Fitting a nanobody to a Deinococcus tetratricopeptide repeat protein

How does a binder cover aromatic rings that are surrounded by positive charge? This mostly helical site on a Deinococcus tetratricopeptide repeat protein sets tryptophan and tyrosine among many arginines, and any polar group that loses its water as the rings are covered needs a new partner.

Target sequence: MKPSLSAAADALHTAEQAWAAGKPQRARPQLEQALDLLTRLRPSQDRDALLARTHLGLHQLSEQAGQQGRSERHLRWGVSYARTAGDGAVRTYAQEMWNRWQSHSRQ

Starting nanobody: EVQLVESGGGLVQTGDSLRLSCAASGSTSGISDWAWFRQAPGKQRELVARVDSDGNAYYADFAKVRFTISRDTAKQTVYLQMSSLRPEDTAVYYCAVLKGSSDYWGQGTQVTVSS

The predicted pose of the binder on its target:
């Protein structure tokens, strides 16, 4: 598949639908595909918005699977890309996930 | 696989400058983003700066004025130029890269800023 913003957004959308349906095993390969496609694109605010959403999805999956190292790394990348996304909703979502994670990791 | 080795850390005084280097080796083609993170004692690891494949840089608020990230594509090396260092910059500094769906991290280099 040729990398494009629309191809990555489609994979991300598919993953989000699988996650909402309680099917994390179906969501993960779609998130990984989205990440691979996005990293081959030239930088842009739109790319960074999708990167942020993709990393945050992988953070949630990794957290649910008990993969603390992967969960933390994806959160860090996701928050970073959210700051360069130019999308206020994405930044707000990333901040909420960061705050929740910091609250639990301090326990 | 990508291996990252940070260097250039050390003990310096408030107001000094320091340049960190991170050399990548192994399968380095396809690295899209380079970043520096830091972790101070008792704190969570935080982004310092990130540079993308076009050379555009992003900085955390505390770093915007005092730090500069740059890279040398021929040497597969990224740098963090730190100036006007303060005791609160004391931390282990980590290099990280994103390649496809994978990320890679160095072992870190200690920076200690005394009064």
């Amino acid at each position: 598949m040729k990398p494009s913003l629309s191809a990555a957004a489609d994979a991300l959308h598919t993953a989000e639908q699988a996650w909402a349906a309680g099917k994390p095993q179906r969501a993960r390969p779609q998130l990984e595909q989205a990440l691979d496609l996005l990293t081959r694109l030239r930088p842009s605010q739109d790319r960074d918005a999708l990167l942020a959403r993709t990393h945050l999805g992988l953070h949630q999956l990794s957290e649910q699977a008990g993969q603390q190292g992967r969960s933390e790394r994806h959160l860090r990348w996701g928050v970073s890309y959210a700051r360069t996304a130019g999308d206020g909703a994405v930044r707000t979502y990333a901040q909420e996930m960061w705050n929740r994670w910091q609250s639990h990791s301090r326990q | 696989e990508v291996q990252l080795v940070e260097s250039g850390g050390g003990l310096v005084q408030t107001g000094d400058s320091l340049r960190l280097s991170c050399a990548a080796s192994g399968s380095t083609s396809g690295i899209s983003d380079w970043a520096w993170f830091r972790q101070a004692p008792g704190k969570q690891r935080e982004l310092v700066a990130r540079v993308d494949s076009d050379g555009n840089a992003y900085y955390a608020d505390f770093a915007k004025v005092r730090f500069t990230i740059s890279r040398d594509t021929a040497k597969q090396t990224v740098y963090l130029q730190m100036s006007s260092l303060r005791p609160e910059d004391t931390a282990v500094y980590y290099c990280a890269v994103l390649k496809g769906s994978s990320d890679y991290w160095g072992q870190g280099t200690q920076v200690t800023v005394s009064s």

Numbering runs sequentially along each chain and follows no antibody scheme; CDR1, CDR2 and CDR3 are the nanobody's binding loops. All structures here are computer models, and every effect on binding is predicted from them, not measured. Each candidate is built on the running best, initially the starting nanobody, and compared with it.

Does A96L, in CDR3, leave predicted binding unchanged?

Result: No, predicted binding goes down. Binder Ala96 rests against target Trp77, and leucine does the same. The larger side chain finds no new partner, though the contacts do not show why it does worse.

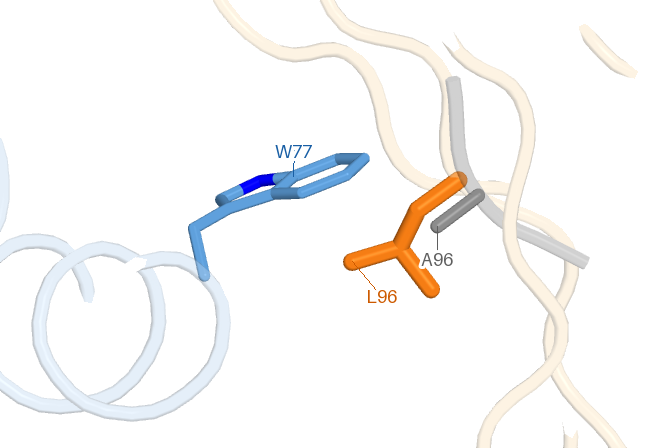
A96L beside target Trp77, with the old side chain gray, the new one orange and the target blue. The close-ups each come from a single predicted structure, whose polar contacts are dashed; the text goes by what most predictions agree on, which may be fewer bonds.

If T28V in CDR1 and S101A in CDR3 go into the binder, is the modelled complex more or less stable?

Result: Less stable, as modelled. Binder position 28 has no lasting contact before or after. Ala101 keeps serine's contact with target Leu35 and adds target Glu32, while binder Phe37 leaves target Arg76. Both changes remove a hydroxyl, and their effects cannot be separated.

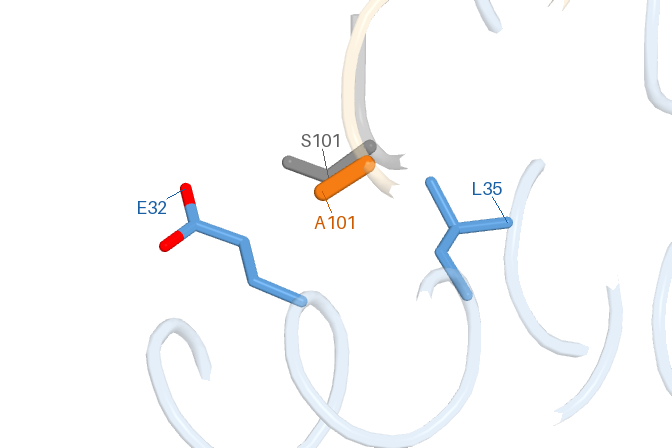
S101A with target Glu32 and Leu35.

What happens to computed affinity when V97R is introduced into CDR3?

Result: Computed affinity falls. Valine and arginine alike only graze target Trp77. Binder Ile31 and Leu98 gain contacts with target Arg40 and His55 respectively, while binder Ser32 loses target Thr39. Extra positive charge may be unwelcome near so many arginines.

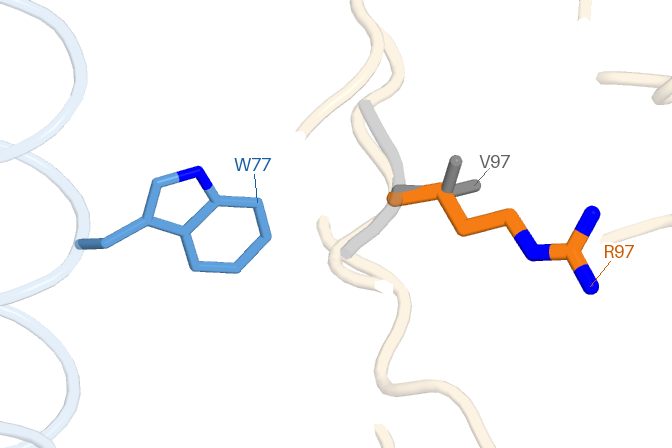
V97R with target Trp77.

What would you expect from A96L and L98D together in CDR3?

Result: Expect stronger binding; this candidate becomes the running best. Binder Leu98 lies against target Thr39, Trp77 and Tyr81. Aspartate gives up Thr39 but stays against both rings and hydrogen bonds to target His55 and Tyr81. Binder Leu96 touches target Arg73 as well as Trp77. Among other shifts, binder Ser32 gains a hydrogen bond to target Arg47, and binder Asp33 loses one to target Tyr81.

Since A96L alone does worse, the gain points to L98D, at least alongside Leu96. A spot that holds a hydrophobic residue can still have polar groups that a carboxylate may serve better.

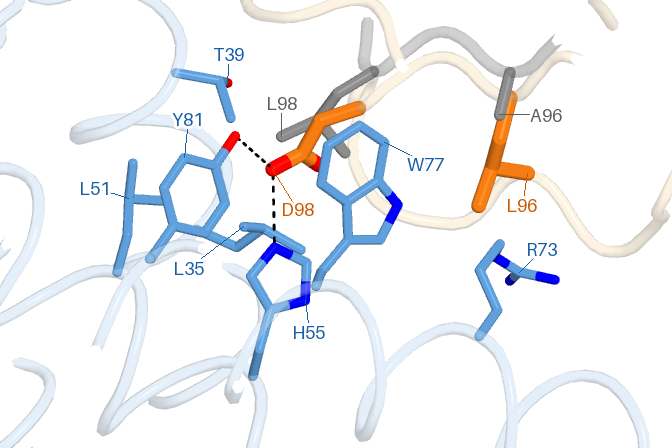
L98D and A96L with target His55, Arg73, Trp77 and Tyr81.

Does D52V, in CDR2, make this a weaker binder in the prediction?

Result: Yes, it is predicted to be far weaker. Valine touches target Pro43 just as aspartate does, but nearby binder Asp54 loses its salt bridge to target Arg42, and binder Arg50 no longer nestles against target Ser80. A change can keep its own contact yet disturb its neighbours.

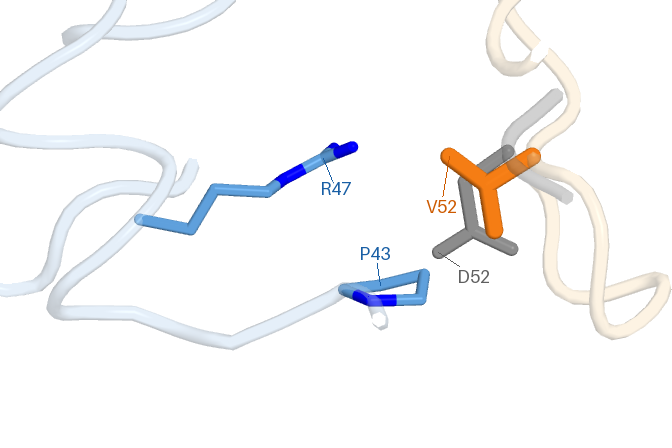
D52V with target Pro43 and Arg47.

Does R50K, in CDR2, leave computed binding unchanged?

Result: No, computed binding goes down sharply. Despite the like charge of target Arg47 close by, binder Arg50 lies against target Trp77, Ser80 and Tyr81, and hydrogen bonds to Thr84 and to both the side chain and backbone of Ser80. Lysine touches only Ser80 and Thr84, keeping the Thr84 bond. With the charge preserved, the likely loss is arginine's flat guanidinium group, which donates hydrogen bonds in several directions.

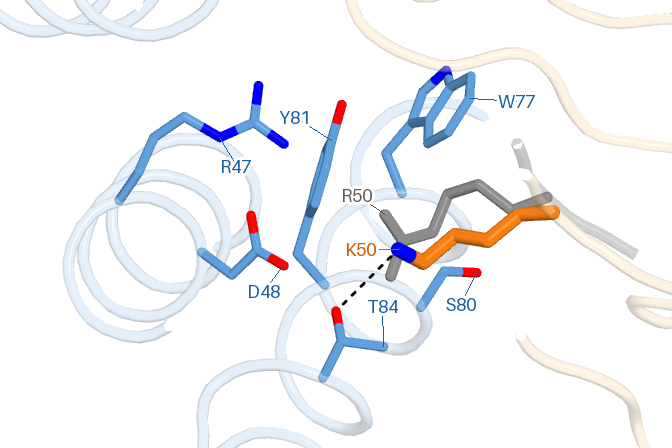
R50K with target Trp77, Ser80, Tyr81 and Thr84.

If S53D in CDR2 and D98T in CDR3 go in, is the modelled complex more or less stable?

Result: Far less stable, as modelled. Beforehand, binder Ser53 only brushes target Pro43, while binder Asp98 bonds to target His55 and Tyr81. The candidate cannot be placed reliably on the target, so its contacts are unknown. Losing the carboxylate at 98 is a plausible cause, but S53D may contribute.

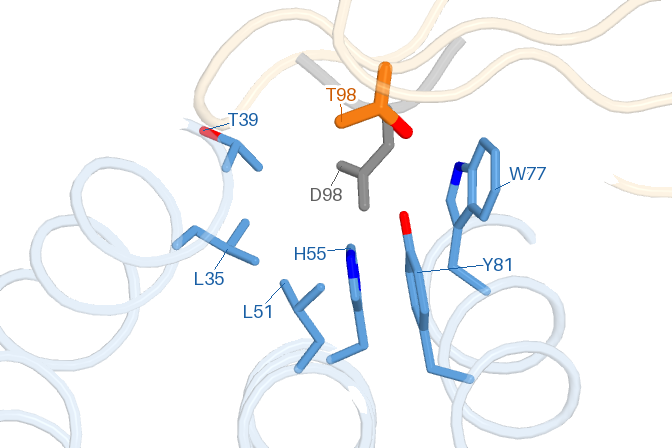
D98T with target His55, Trp77 and Tyr81.

What happens to predicted affinity when D52S enters CDR2?

Result: Predicted affinity falls steeply. Serine keeps the contact with target Pro43, yet the salt bridge from binder Asp54 to target Arg42 disappears again. A polar and a hydrophobic replacement share this outcome, which suggests that the Asp52 carboxylate organizes the loop or complements the positive charge nearby.

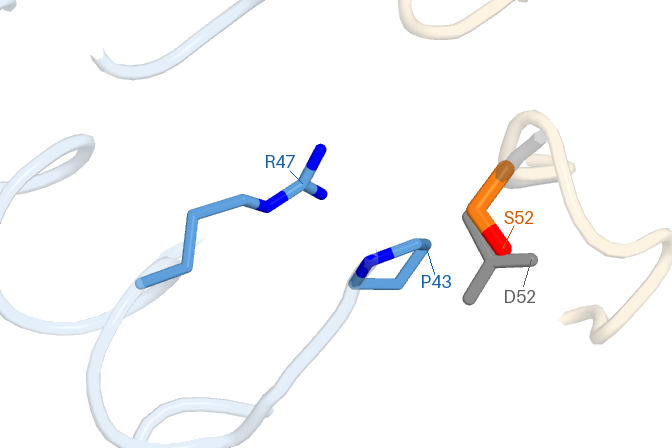
D52S with target Pro43 and Arg47.

What would you expect if R50D were applied to CDR2?

Result: Expect much weaker binding. No trustworthy arrangement of the complex emerges. Reversing the charge near target Arg47 looks attractive, but aspartate is probably too short to replace arginine's packing, and it cannot donate the hydrogen bonds to target Ser80 and Thr84.

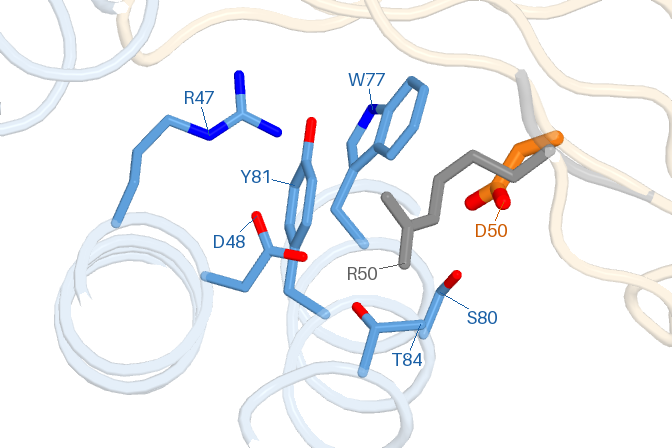
R50D laid onto the running best's pose, with target Arg47, Ser80 and Thr84.

Do D33I in CDR1 and Y58Q in CDR2 weaken predicted binding?

Result: Yes, predicted binding is far weaker. In the running best, binder Asp33 forms a salt bridge with target Arg47 and touches Trp77 and Tyr81, while binder Tyr58 leans on target Arg83 and Thr84. The candidate's position on the target is uncertain. It removes both a charge partner and a broad ring, and either loss could matter.

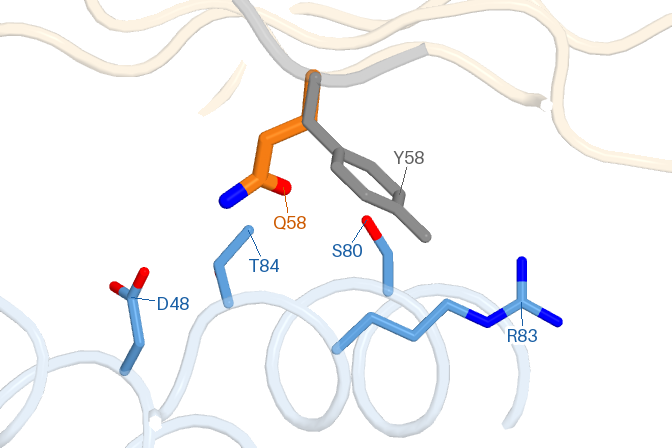
Y58Q laid onto the running best's pose, with target Arg83 and Thr84.

Do S53F in CDR2 and G100E in CDR3 leave modelled binding unchanged?

Result: No, modelled binding drops a long way. Binder Ser53 skims target Pro43, and binder Gly100 skims target Leu35 and Arg73; after the changes there is no dependable structure to inspect. Phenylalanine may lack room, or CDR3 may need glycine's flexibility.

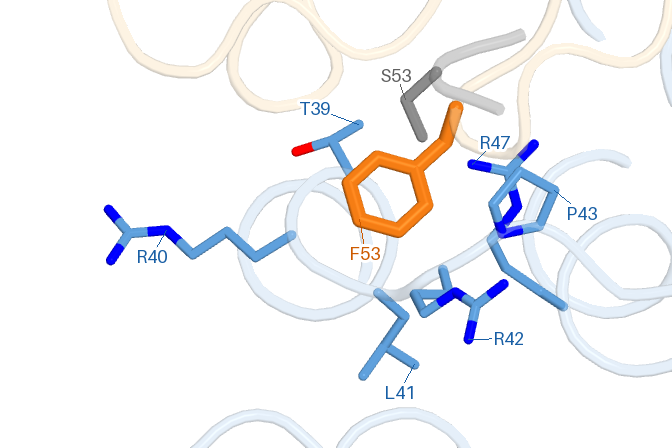
S53F laid onto the running best's pose, with target Arg42, Pro43 and Arg47.

If V97I goes into CDR3, is the computed complex more or less stable?

Result: About equally stable, as computed, so the running best keeps Val97. Either side chain makes only glancing contact with target Trp77, and an extra methyl group seems to matter little. Binder Asp33 regains its hydrogen bond to target Tyr81, while binder Gln44 loses contact with target Trp101.

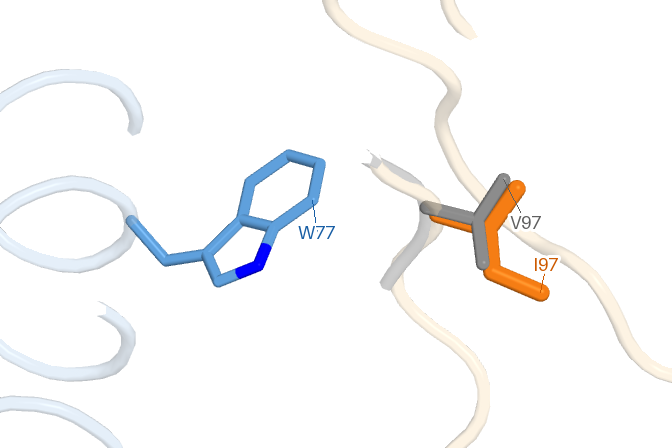
V97I with target Trp77.

What happens to predicted affinity when D98M is introduced into CDR3?

Result: Predicted affinity falls greatly. Methionine sits against target His55 and Trp77 but makes neither of aspartate's hydrogen bonds, to His55 and Tyr81. Binder Ser32 also loses its bond to target Arg47. Together with the original leucine, this suggests that hydrophobic packing alone serves position 98 less well.

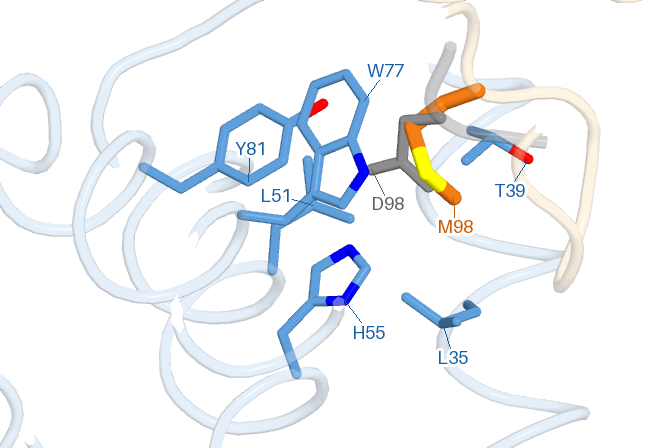
D98M with target His55, Trp77 and Tyr81.

What would you expect from I31L in CDR1?

Result: Expect stronger binding, and Leu31 joins the running best. Neither isomer holds a steady contact with the target, and the only difference elsewhere is that binder Gln44 leaves target Trp101. The contacts do not explain this gain.

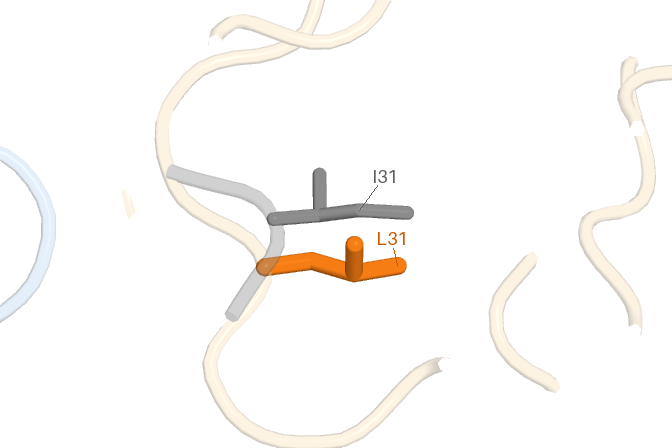
I31L, with no target residue close enough to be drawn.

Do A35R in CDR1 and S102P in CDR3 make the modelled binder weaker?

Result: Yes, it is modelled as much weaker. Binder Ala35 sits against target Trp77, and the backbone of binder Ser102 hydrogen bonds to target Arg73. The candidate finds no convincing fit. Arginine could crowd the tryptophan, and proline could distort the backbone, but neither change is tried alone.

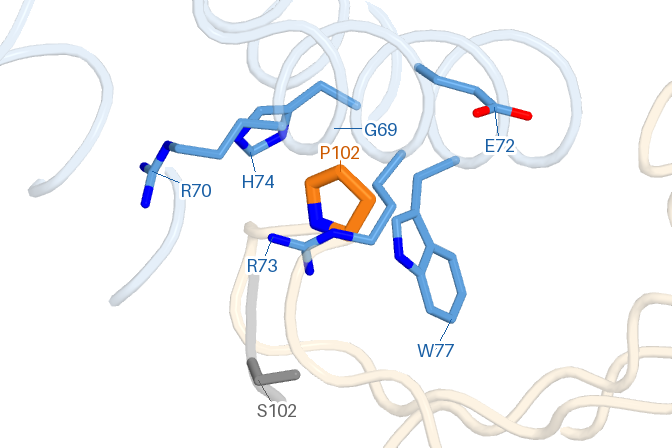
S102P laid onto the running best's pose, with target Arg70, Arg73 and Trp77.

Does K99Y, in CDR3, leave predicted binding unchanged?

Result: No, predicted binding goes up, and Tyr99 joins the running best. Binder Lys99 has no settled contact, and tyrosine only just reaches target Thr39 and Arg40. The larger shift is in CDR1: binder Ser29 now hydrogen bonds to the backbone of target Thr39, and binder Leu31 meets target Arg40 and Leu41, while binder Ser32 releases target Thr39 and Arg47. The benefit may come from this rearrangement or from removing a positive charge near Arg40.

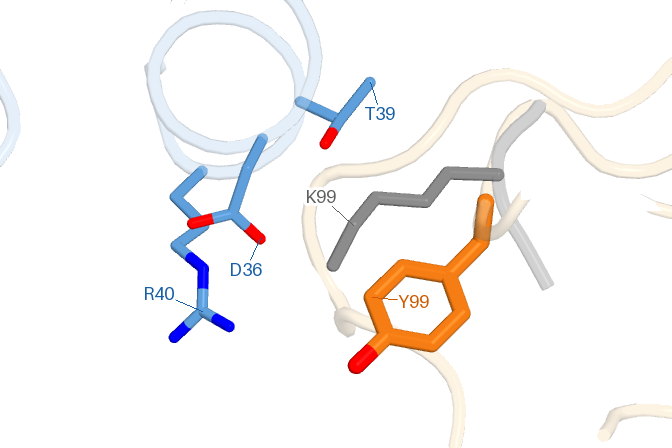
K99Y with target Asp36, Thr39 and Arg40.

If R50S goes into CDR2, is the predicted complex more or less stable?

Result: Far less stable, in the prediction, and the binder's placement is unresolved. Serine removes the like charge beside target Arg47, but presumably cannot span target Trp77, Ser80, Tyr81 and Thr84 as arginine does.

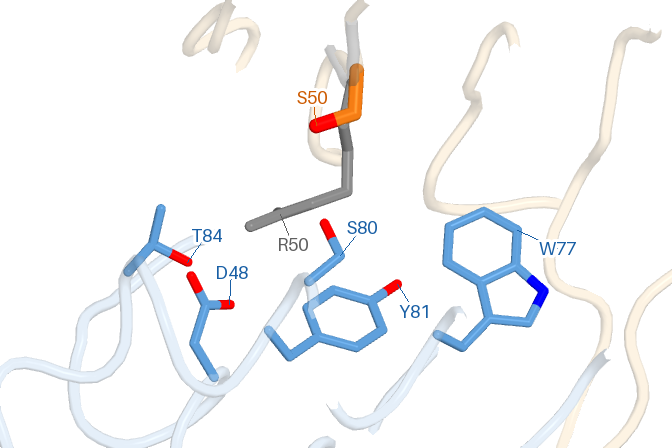
R50S laid onto the running best's pose, with target Trp77, Ser80, Tyr81 and Thr84.

The overall best carries I31L, A96L, L98D and K99Y, and is predicted to bind far better than the starting nanobody, with a confidently modelled interface.

Final sequence: EVQLVESGGGLVQTGDSLRLSCAASGSTSGLSDWAWFRQAPGKQRELVARVDSDGNAYYADFAKVRFTISRDTAKQTVYLQMSSLRPEDTAVYYCLVDYGSSDYWGQGTQVTVSS

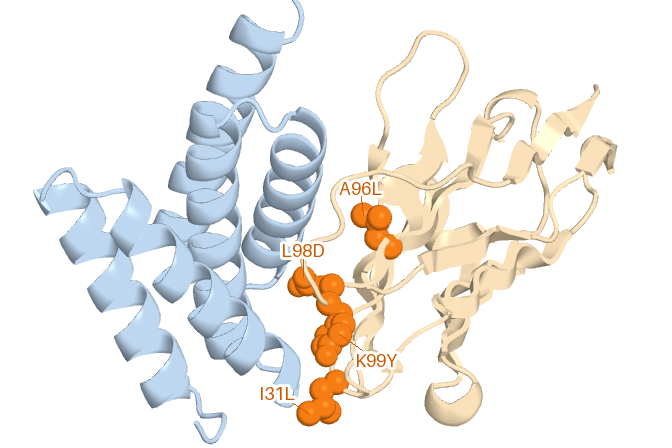
The whole final complex, with the target pale blue, the binder pale orange and the side chains that differ from the start as orange spheres.

What does this target want from a binder? The predictions favor side chains that cover target Trp77 and Tyr81 while also making hydrogen bonds. At binder position 98 that means aspartate, bonded to target His55 and Tyr81. At binder position 50 it means arginine, bonded to target Ser80 and Thr84; lysine, aspartate and serine all fall far short.

Around this centre, the favored design meets arginines with acids: binder Asp33, Asp54 and Asp103 pair with target Arg47, Arg42 and Arg70 respectively. Binder Phe37, Tyr58 and Trp105 lay rings against other target arginines, and binder Ala35 and Leu96 touch target Trp77, though the individual worth of these contacts is not established. The predictions also favor aspartate at binder position 52, apparently in support of Asp54, and leucine at 31 and tyrosine at 99 along the edge.

They argue against making binder position 98 hydrophobic, putting arginine at 97, or trading away Arg50 simply because a like charge sits beside it. More tentatively, since these changes come only in pairs, they discourage bulk at 35 or 53, glutamate at 100 and proline at 102.